An antibody Fv against a Chitinophagaceae response regulator

The target is a response regulator from Chitinophagaceae, or possibly one domain of it. The antibody's site spans helices and adjoining loops, where aromatic and aliphatic side chains lie among acidic ones.

Target sequence: MAKILILDDDLDLLSIVKSLLKKKGFDVWTFANWQKAWESIKNNKPNLVLLDVFLKGGDGIDVCRKIRSTASTRRMPIIMFSSYPNFAEVAIHEFGADEFIAKPFELNEMVNKIRNVLSVKSLVN

Starting Fv: VH: QVQLQESGPGLVKPSETLSLTCTVSGGSDGVLFYTWIRQPPGKGLEWIGYILKSGYTNYNPSLKSRVTISVDTSKSQFSLKLSSVTAADTAVYYCATEVYSRGSKVIFIDVWGHGTTVTVSS VL: DIQMTQSPSSVSASVGDRVTITCRASQGILSALAWYQQKPGKAPKLLIYAASRLQSGVPSRFSGSGSGTDFTLTISSLQPEDFATYYCQQNYSTPYTFGQGTKVEIK

The two are predicted to dock like this:
């Protein structure tokens, strides 16, 4: 059962996405605080991280960079999402995210992208 | 501190290829996008496309079949090629850079070159 | 493509006047909107980014507001150096598009 960590400060979005992903067979950890999310990423090493680009009190790009610059987490699968679709190319090609999801999104699209990223990263490792 | 200067031929014959180079100076550490924009005489601005340092490109669909943007980070340069030009391609061509602002969490064009006039004429 | 529509096309104003220029996007762009000033024979200069953020070195008499589809640039007290053409631009999604421009002229 893959463990998905989600960092987003929209609590309603977190609740909805958590419920859906649990029904699809994922174990889901939700965070609204990037410092707590980072501590969990380091210590509990989820199978995939979903990061919102814009966070209260933080920057999802900084979390992405911190994961990639830390030896024990640098290969962790990352999907970034944002209401600003112009971040897609930068997230993937400059910051090292594995995929991007524009808000609003279809929930089945999110599930498909999670499964695809997990499948690809598992084969490489 | 980023400074940009366009260079290339000011006159191009119809059906030929327009080729411009933008030289970047003054440091480029915060730059995400290397961008071309044009302005026909007496008219508004048209975004042509951009290239990332990684080589990933995105072009205006209206020009995509004729446009190539490239970057040479070792020379601090990026370039525009526009093939099969017509009189409609006569314009001032600007290079520009876009940055990410951590304080505002947005990407925006912060620096423009001086512009170079390209005339398409037989 | 997202169409950007500016109003008015031109403004005739005196030094000291308050000038307001509007920009409307054909669909929601959140706050991904910039304002530029362009003088004849010169490149555009960034004034405002993220709809309301003042670029470094730009005088505080310039301000921007709005989100979604409706945006405003305000010059609180027009100065002689402010006679120029002003453009809005969305950087929400590609292709990035500009308004048609608003020329601010001496009355």

All structures and binding effects here are computed, and none of these antibodies has been made or assayed. HC and LC mark the antibody's heavy and light chains, each numbered sequentially, and residues without a chain label belong to the target.

In the starting model, the HC CDR1 and CDR2 loops face the helix bearing Glu89, Val90 and Glu94. HC CDR3 reaches Phe54, Asp59, Asp62 and Phe87, while the LC covers Ser83 to Asn86. Each design is compared with its parent, the best design so far.

1. HC F33W with LC Y92A is predicted to weaken binding. In CDR3, LC Tyr92 lies against Tyr84 and Pro85 and hydrogen-bonds to the backbones of Ser83 and Asn86, whereas alanine only grazes this stretch. HC Trp33 keeps the contact with Val90 and adds Asn86, but the antibody shifts and other HC contacts are lost. Either the missing ring or the added bulk could be responsible.

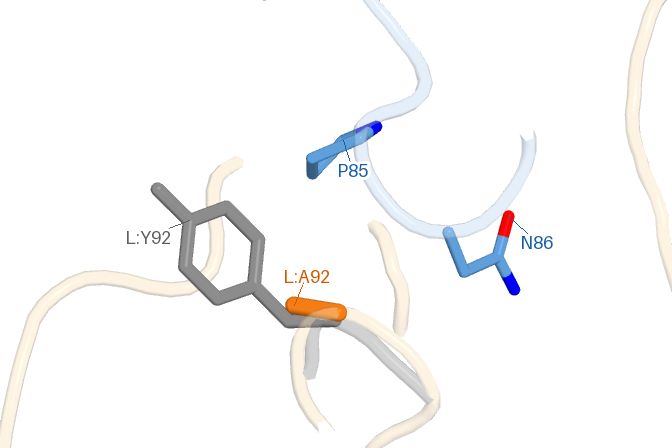
LC Y92A near target Pro85 and Asn86, with the parent laid onto the new pose, the old side chain gray, the new one orange and target residues blue. The close-ups each come from a single predicted structure, whose polar contacts are dashed; a bond that most other predictions lack is treated as absent in the text.

2. HC R102Y leaves predicted binding about the same. The CDR3 arginine forms salt bridges with Asp59 and Asp62 but sits near the positive charge of Arg65. Tyrosine rests against Asp59 and hydrogen-bonds to Arg65, so relief of repulsion may offset the lost salt bridges. The parent is retained.

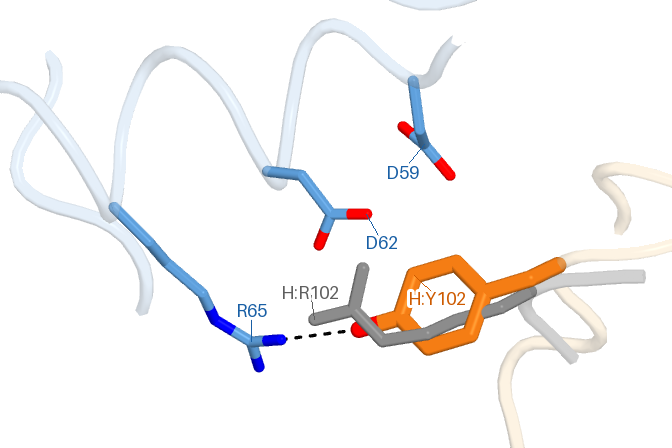
HC R102Y with target Asp59, Asp62 and Arg65.

3. Pairing HC I107V with LC L30Y gives a design that comes out behind in the prediction. HC Val107 still meets Phe87, though with one carbon fewer. In CDR1, LC Tyr30 gives up leucine's contacts with Ser83 and Tyr84 for Pro104 and a hydrogen bond to the Lys103 backbone. Leaving Tyr84 may be costly, but the two effects cannot be separated.

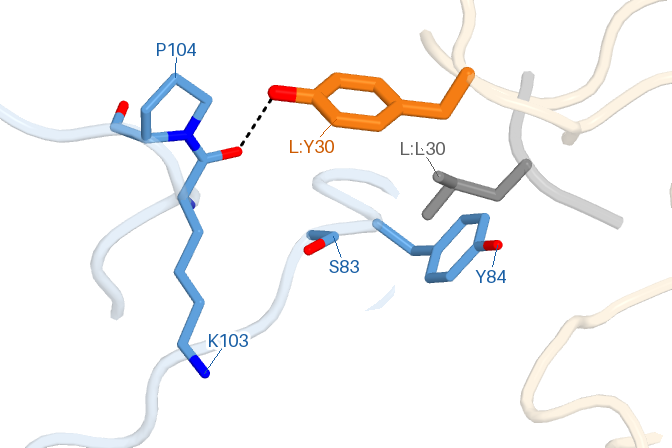
LC L30Y with target Ser83, Tyr84, Lys103 and Pro104.

4. HC Y56F with LC L30I is predicted to strengthen binding, and this design becomes the parent. Both positions keep their partners: Glu89 and His93 for HC Phe56 in CDR2, Ser83 and Tyr84 for LC Ile30. Elsewhere HC Tyr100 gains contact with Phe54, while hydrogen bonds to Glu89 and Gly58 disappear. These contacts do not clearly explain the gain.

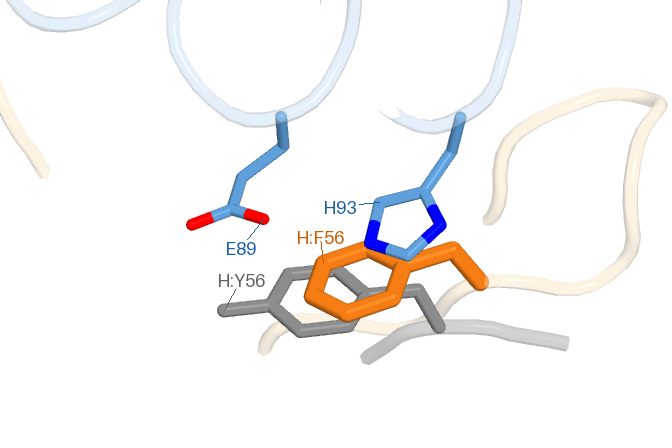
HC Y56F beside target Glu89 and His93.

5. Together, LC I30M and LC Y92A are predicted to weaken binding. Methionine trades Tyr84 for Pro85, and alanine loses the tyrosine's packing and its backbone hydrogen bond with Asn86. LC Ala32 also parts from Tyr84. Uncovering that aromatic ring is a plausible cause, although neither substitution is tested alone.

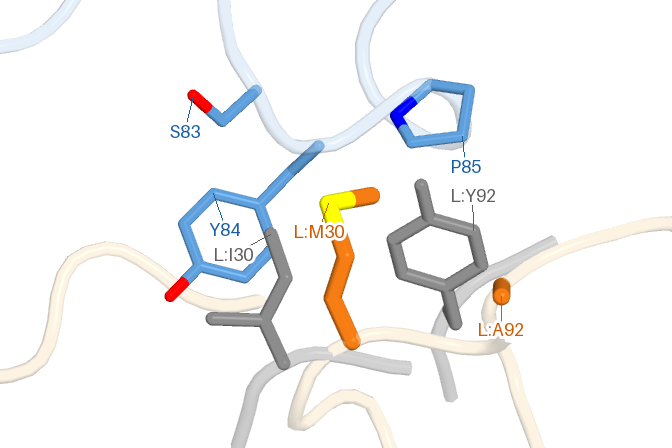
LC Y92A and LC I30M with target Ser83, Tyr84 and Pro85.

6. HC F33V with LC Y92H comes out level in the prediction and is not kept. The smaller HC Val33 in CDR1 nearly loses Val90, which HC Ile107 now contacts. LC His92 lets go of Tyr84 but holds Pro85 and the backbone bond with Asn86, suggesting that another ring can do much of the tyrosine's work.

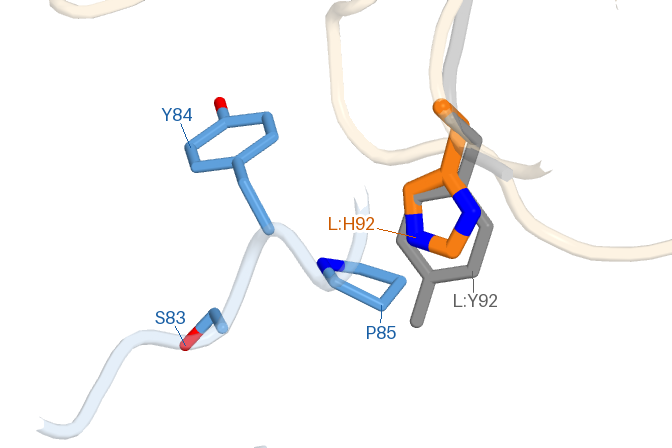
LC Y92H near target Ser83, Tyr84 and Pro85.

7. HC K105G comes out ahead in the prediction and is carried forward. The CDR3 lysine lies against Phe54, whereas glycine only brushes Phe54, Tyr84 and Phe87. HC Tyr100 exchanges Phe54 for Val53, HC Ser54 reaches His93, and LC Tyr96 gains a hydrogen bond to Asn86. Removing a long, charged side chain, or freeing the backbone, may let the surrounding residues settle.

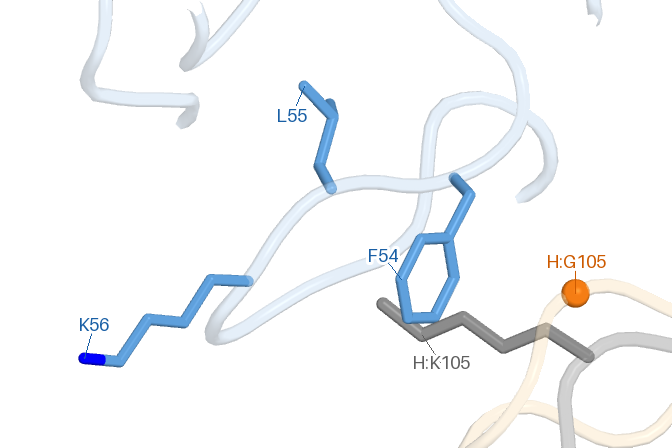
HC K105G with target Phe54, Leu55 and Lys56.

8. With HC F56H, predicted binding is essentially unchanged, and the parent stays. Histidine keeps the contacts with Glu89 and His93 and hydrogen-bonds to Glu89, as HC Tyr50 and HC Asn58 now also do. The new bonds may only repay the cost of taking water away from the carboxylate.

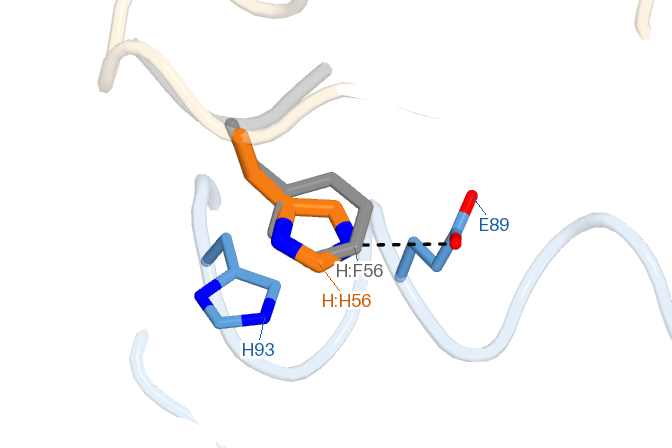
HC F56H beside target Glu89 and His93.

9. Combining HC F33V and HC L52M makes no appreciable difference to the prediction, and neither is adopted. Methionine covers Glu89, Val90 and Glu94 as leucine does. HC Val33 again draws back from Val90 while HC Ile107 makes contact, so neighbouring nonpolar residues seem able to share this patch.

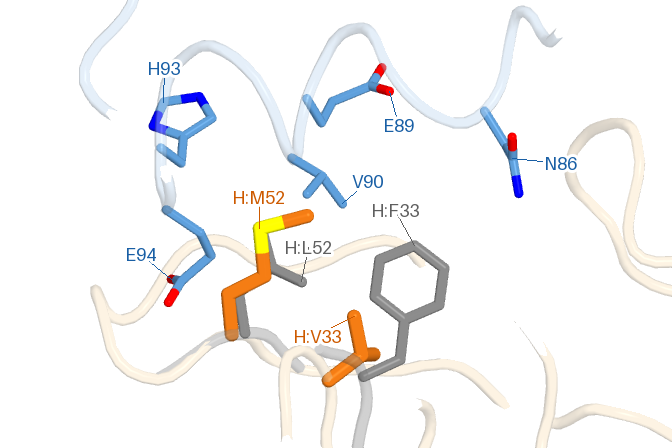
HC L52M and HC F33V with target Asn86, Glu89, Val90, His93 and Glu94.

10. HC G103E and LC S31I together are predicted to strengthen binding, giving a new parent. Before and after substitution, the HC CDR3 position scarcely reaches Phe54 and the LC CDR1 position scarcely reaches Tyr84. Elsewhere HC Leu52 loses Val90, HC Ser54 loses His93, and HC Tyr100 loses its hydrogen bond to Asp59. The contacts leave this gain unexplained.

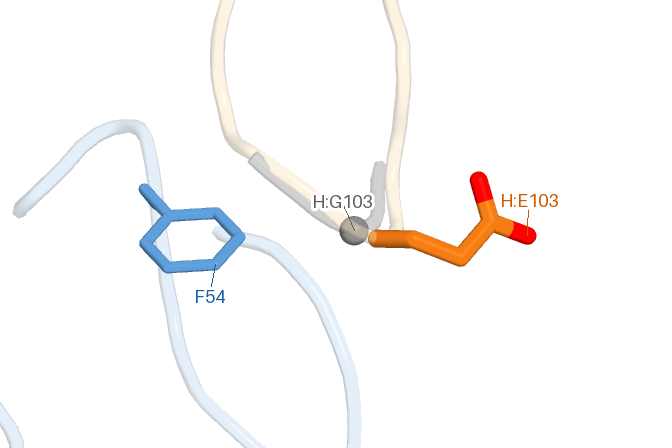
HC G103E near target Phe54.

11. HC F56Y with LC I30L ties with the parent in the prediction and is set aside. The restored starting residues keep the same partners, while HC Tyr50 and HC Asn58 bond to Glu89 and HC Leu52 regains Val90. Since this reverses design 4 without evident cost, that pair's advantage appears to depend on the surrounding sequence.

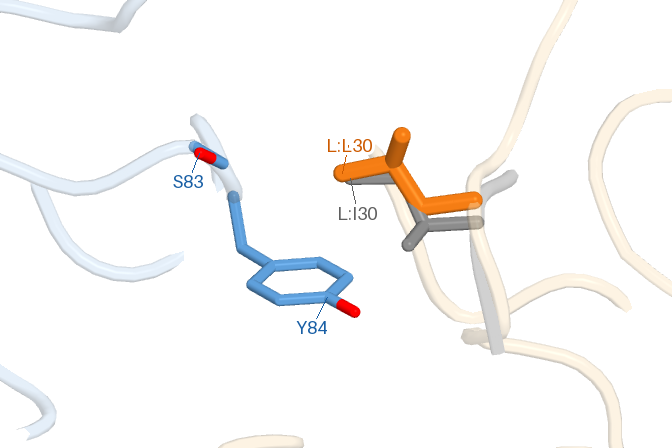
LC I30L with target Ser83 and Tyr84.

12. Predicted binding holds steady with HC F56R and LC N91G, so the parent stands. Arginine lies along Glu89 and His93, as phenylalanine does, and adds a hydrogen bond to His93. LC Gly91 preserves the bond to Asn86, which is made by the backbone and needs no side chain, although LC Tyr96 no longer packs there.

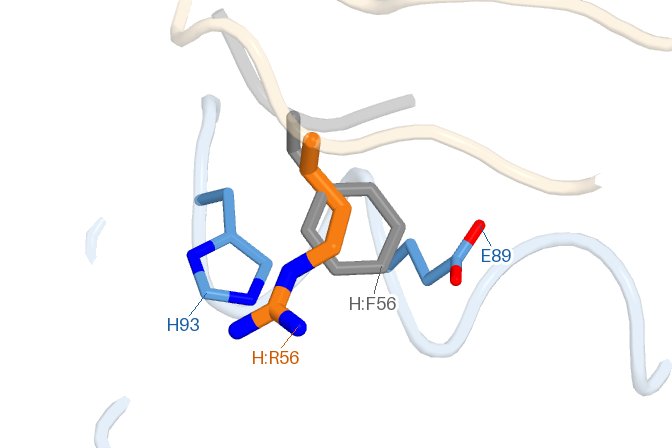
HC F56R beside target Glu89 and His93.

13. HC R102K with HC E103G is about neutral in the prediction and is not carried forward. Lysine keeps the salt bridge to Asp62 and loses that to Asp59, but also avoids Arg65, perhaps an even exchange. HC Gly103, like the glutamate, hardly meets Phe54. This hints that the glutamate is dispensable, though the paired substitution could mask its effect.

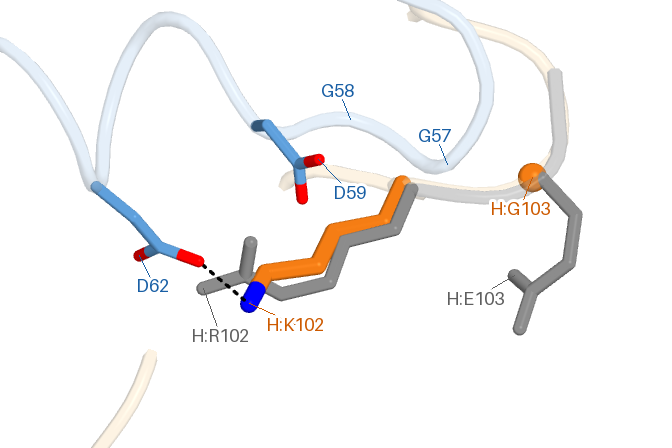
HC R102K and HC E103G with target Gly57, Gly58, Asp59 and Asp62.

14. HC I107N is predicted to weaken binding. The CDR3 isoleucine sits against Phe87, and asparagine abandons that ring to hydrogen-bond with Asn86. Neither this bond nor the contacts regained elsewhere with Val90 and His93 appear to replace nonpolar cover for Phe87.

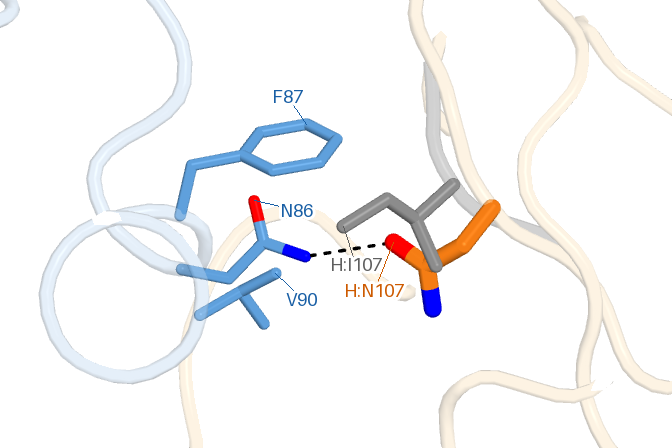
HC I107N with target Asn86, Phe87 and Val90.

Design 10 is the best overall and comes out far ahead of the start in the prediction, with a confidently modelled interface. It carries HC Y56F, HC G103E, HC K105G, LC L30I and LC S31I.

Final Fv: VH: QVQLQESGPGLVKPSETLSLTCTVSGGSDGVLFYTWIRQPPGKGLEWIGYILKSGFTNYNPSLKSRVTISVDTSKSQFSLKLSSVTAADTAVYYCATEVYSRESGVIFIDVWGHGTTVTVSS VL: DIQMTQSPSSVSASVGDRVTITCRASQGIIIALAWYQQKPGKAPKLLIYAASRLQSGVPSRFSGSGSGTDFTLTISSLQPEDFATYYCQQNYSTPYTFGQGTKVEIK

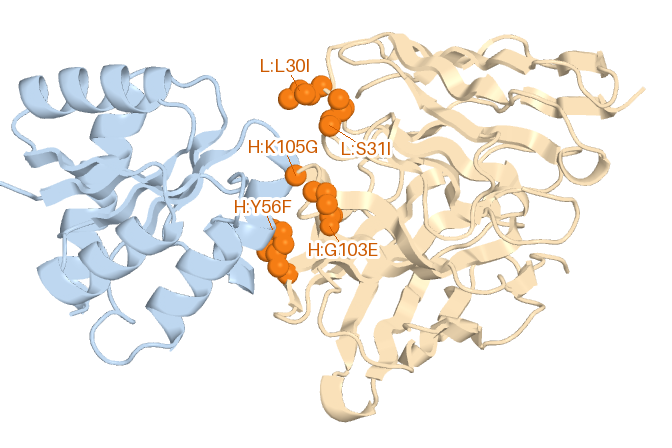
The whole final complex, with the target pale blue, the antibody pale orange and side chains that differ from the start as orange spheres.

Against this target, the predictions favor nonpolar cover for the stretch from Tyr84 to Phe95. HC Ile107 and HC Tyr100 meet Phe87, HC Leu32 and HC Phe33 cover Val90, and leucine or isoleucine at LC 30 lies against Tyr84. A ring at LC 92, tyrosine or histidine, holds Pro85. Backbone hydrogen bonds anchor HC Lys53 and HC Ser54 to Glu94, and LC 91 and LC 92 to Asn86.

Glycine is favored over lysine at HC 105, and HC Glu103 with LC Ile31 is favored as a pair. HC 56 and HC 102 accept varied side chains, and extra hydrogen bonds to Glu89 bring no evident predicted gain. The clearest thing to avoid is exchanging the packing at HC 107 for a polar contact. Alanine at LC 92 and tyrosine or methionine at LC 30 are also suspect, though each appears only alongside another substitution.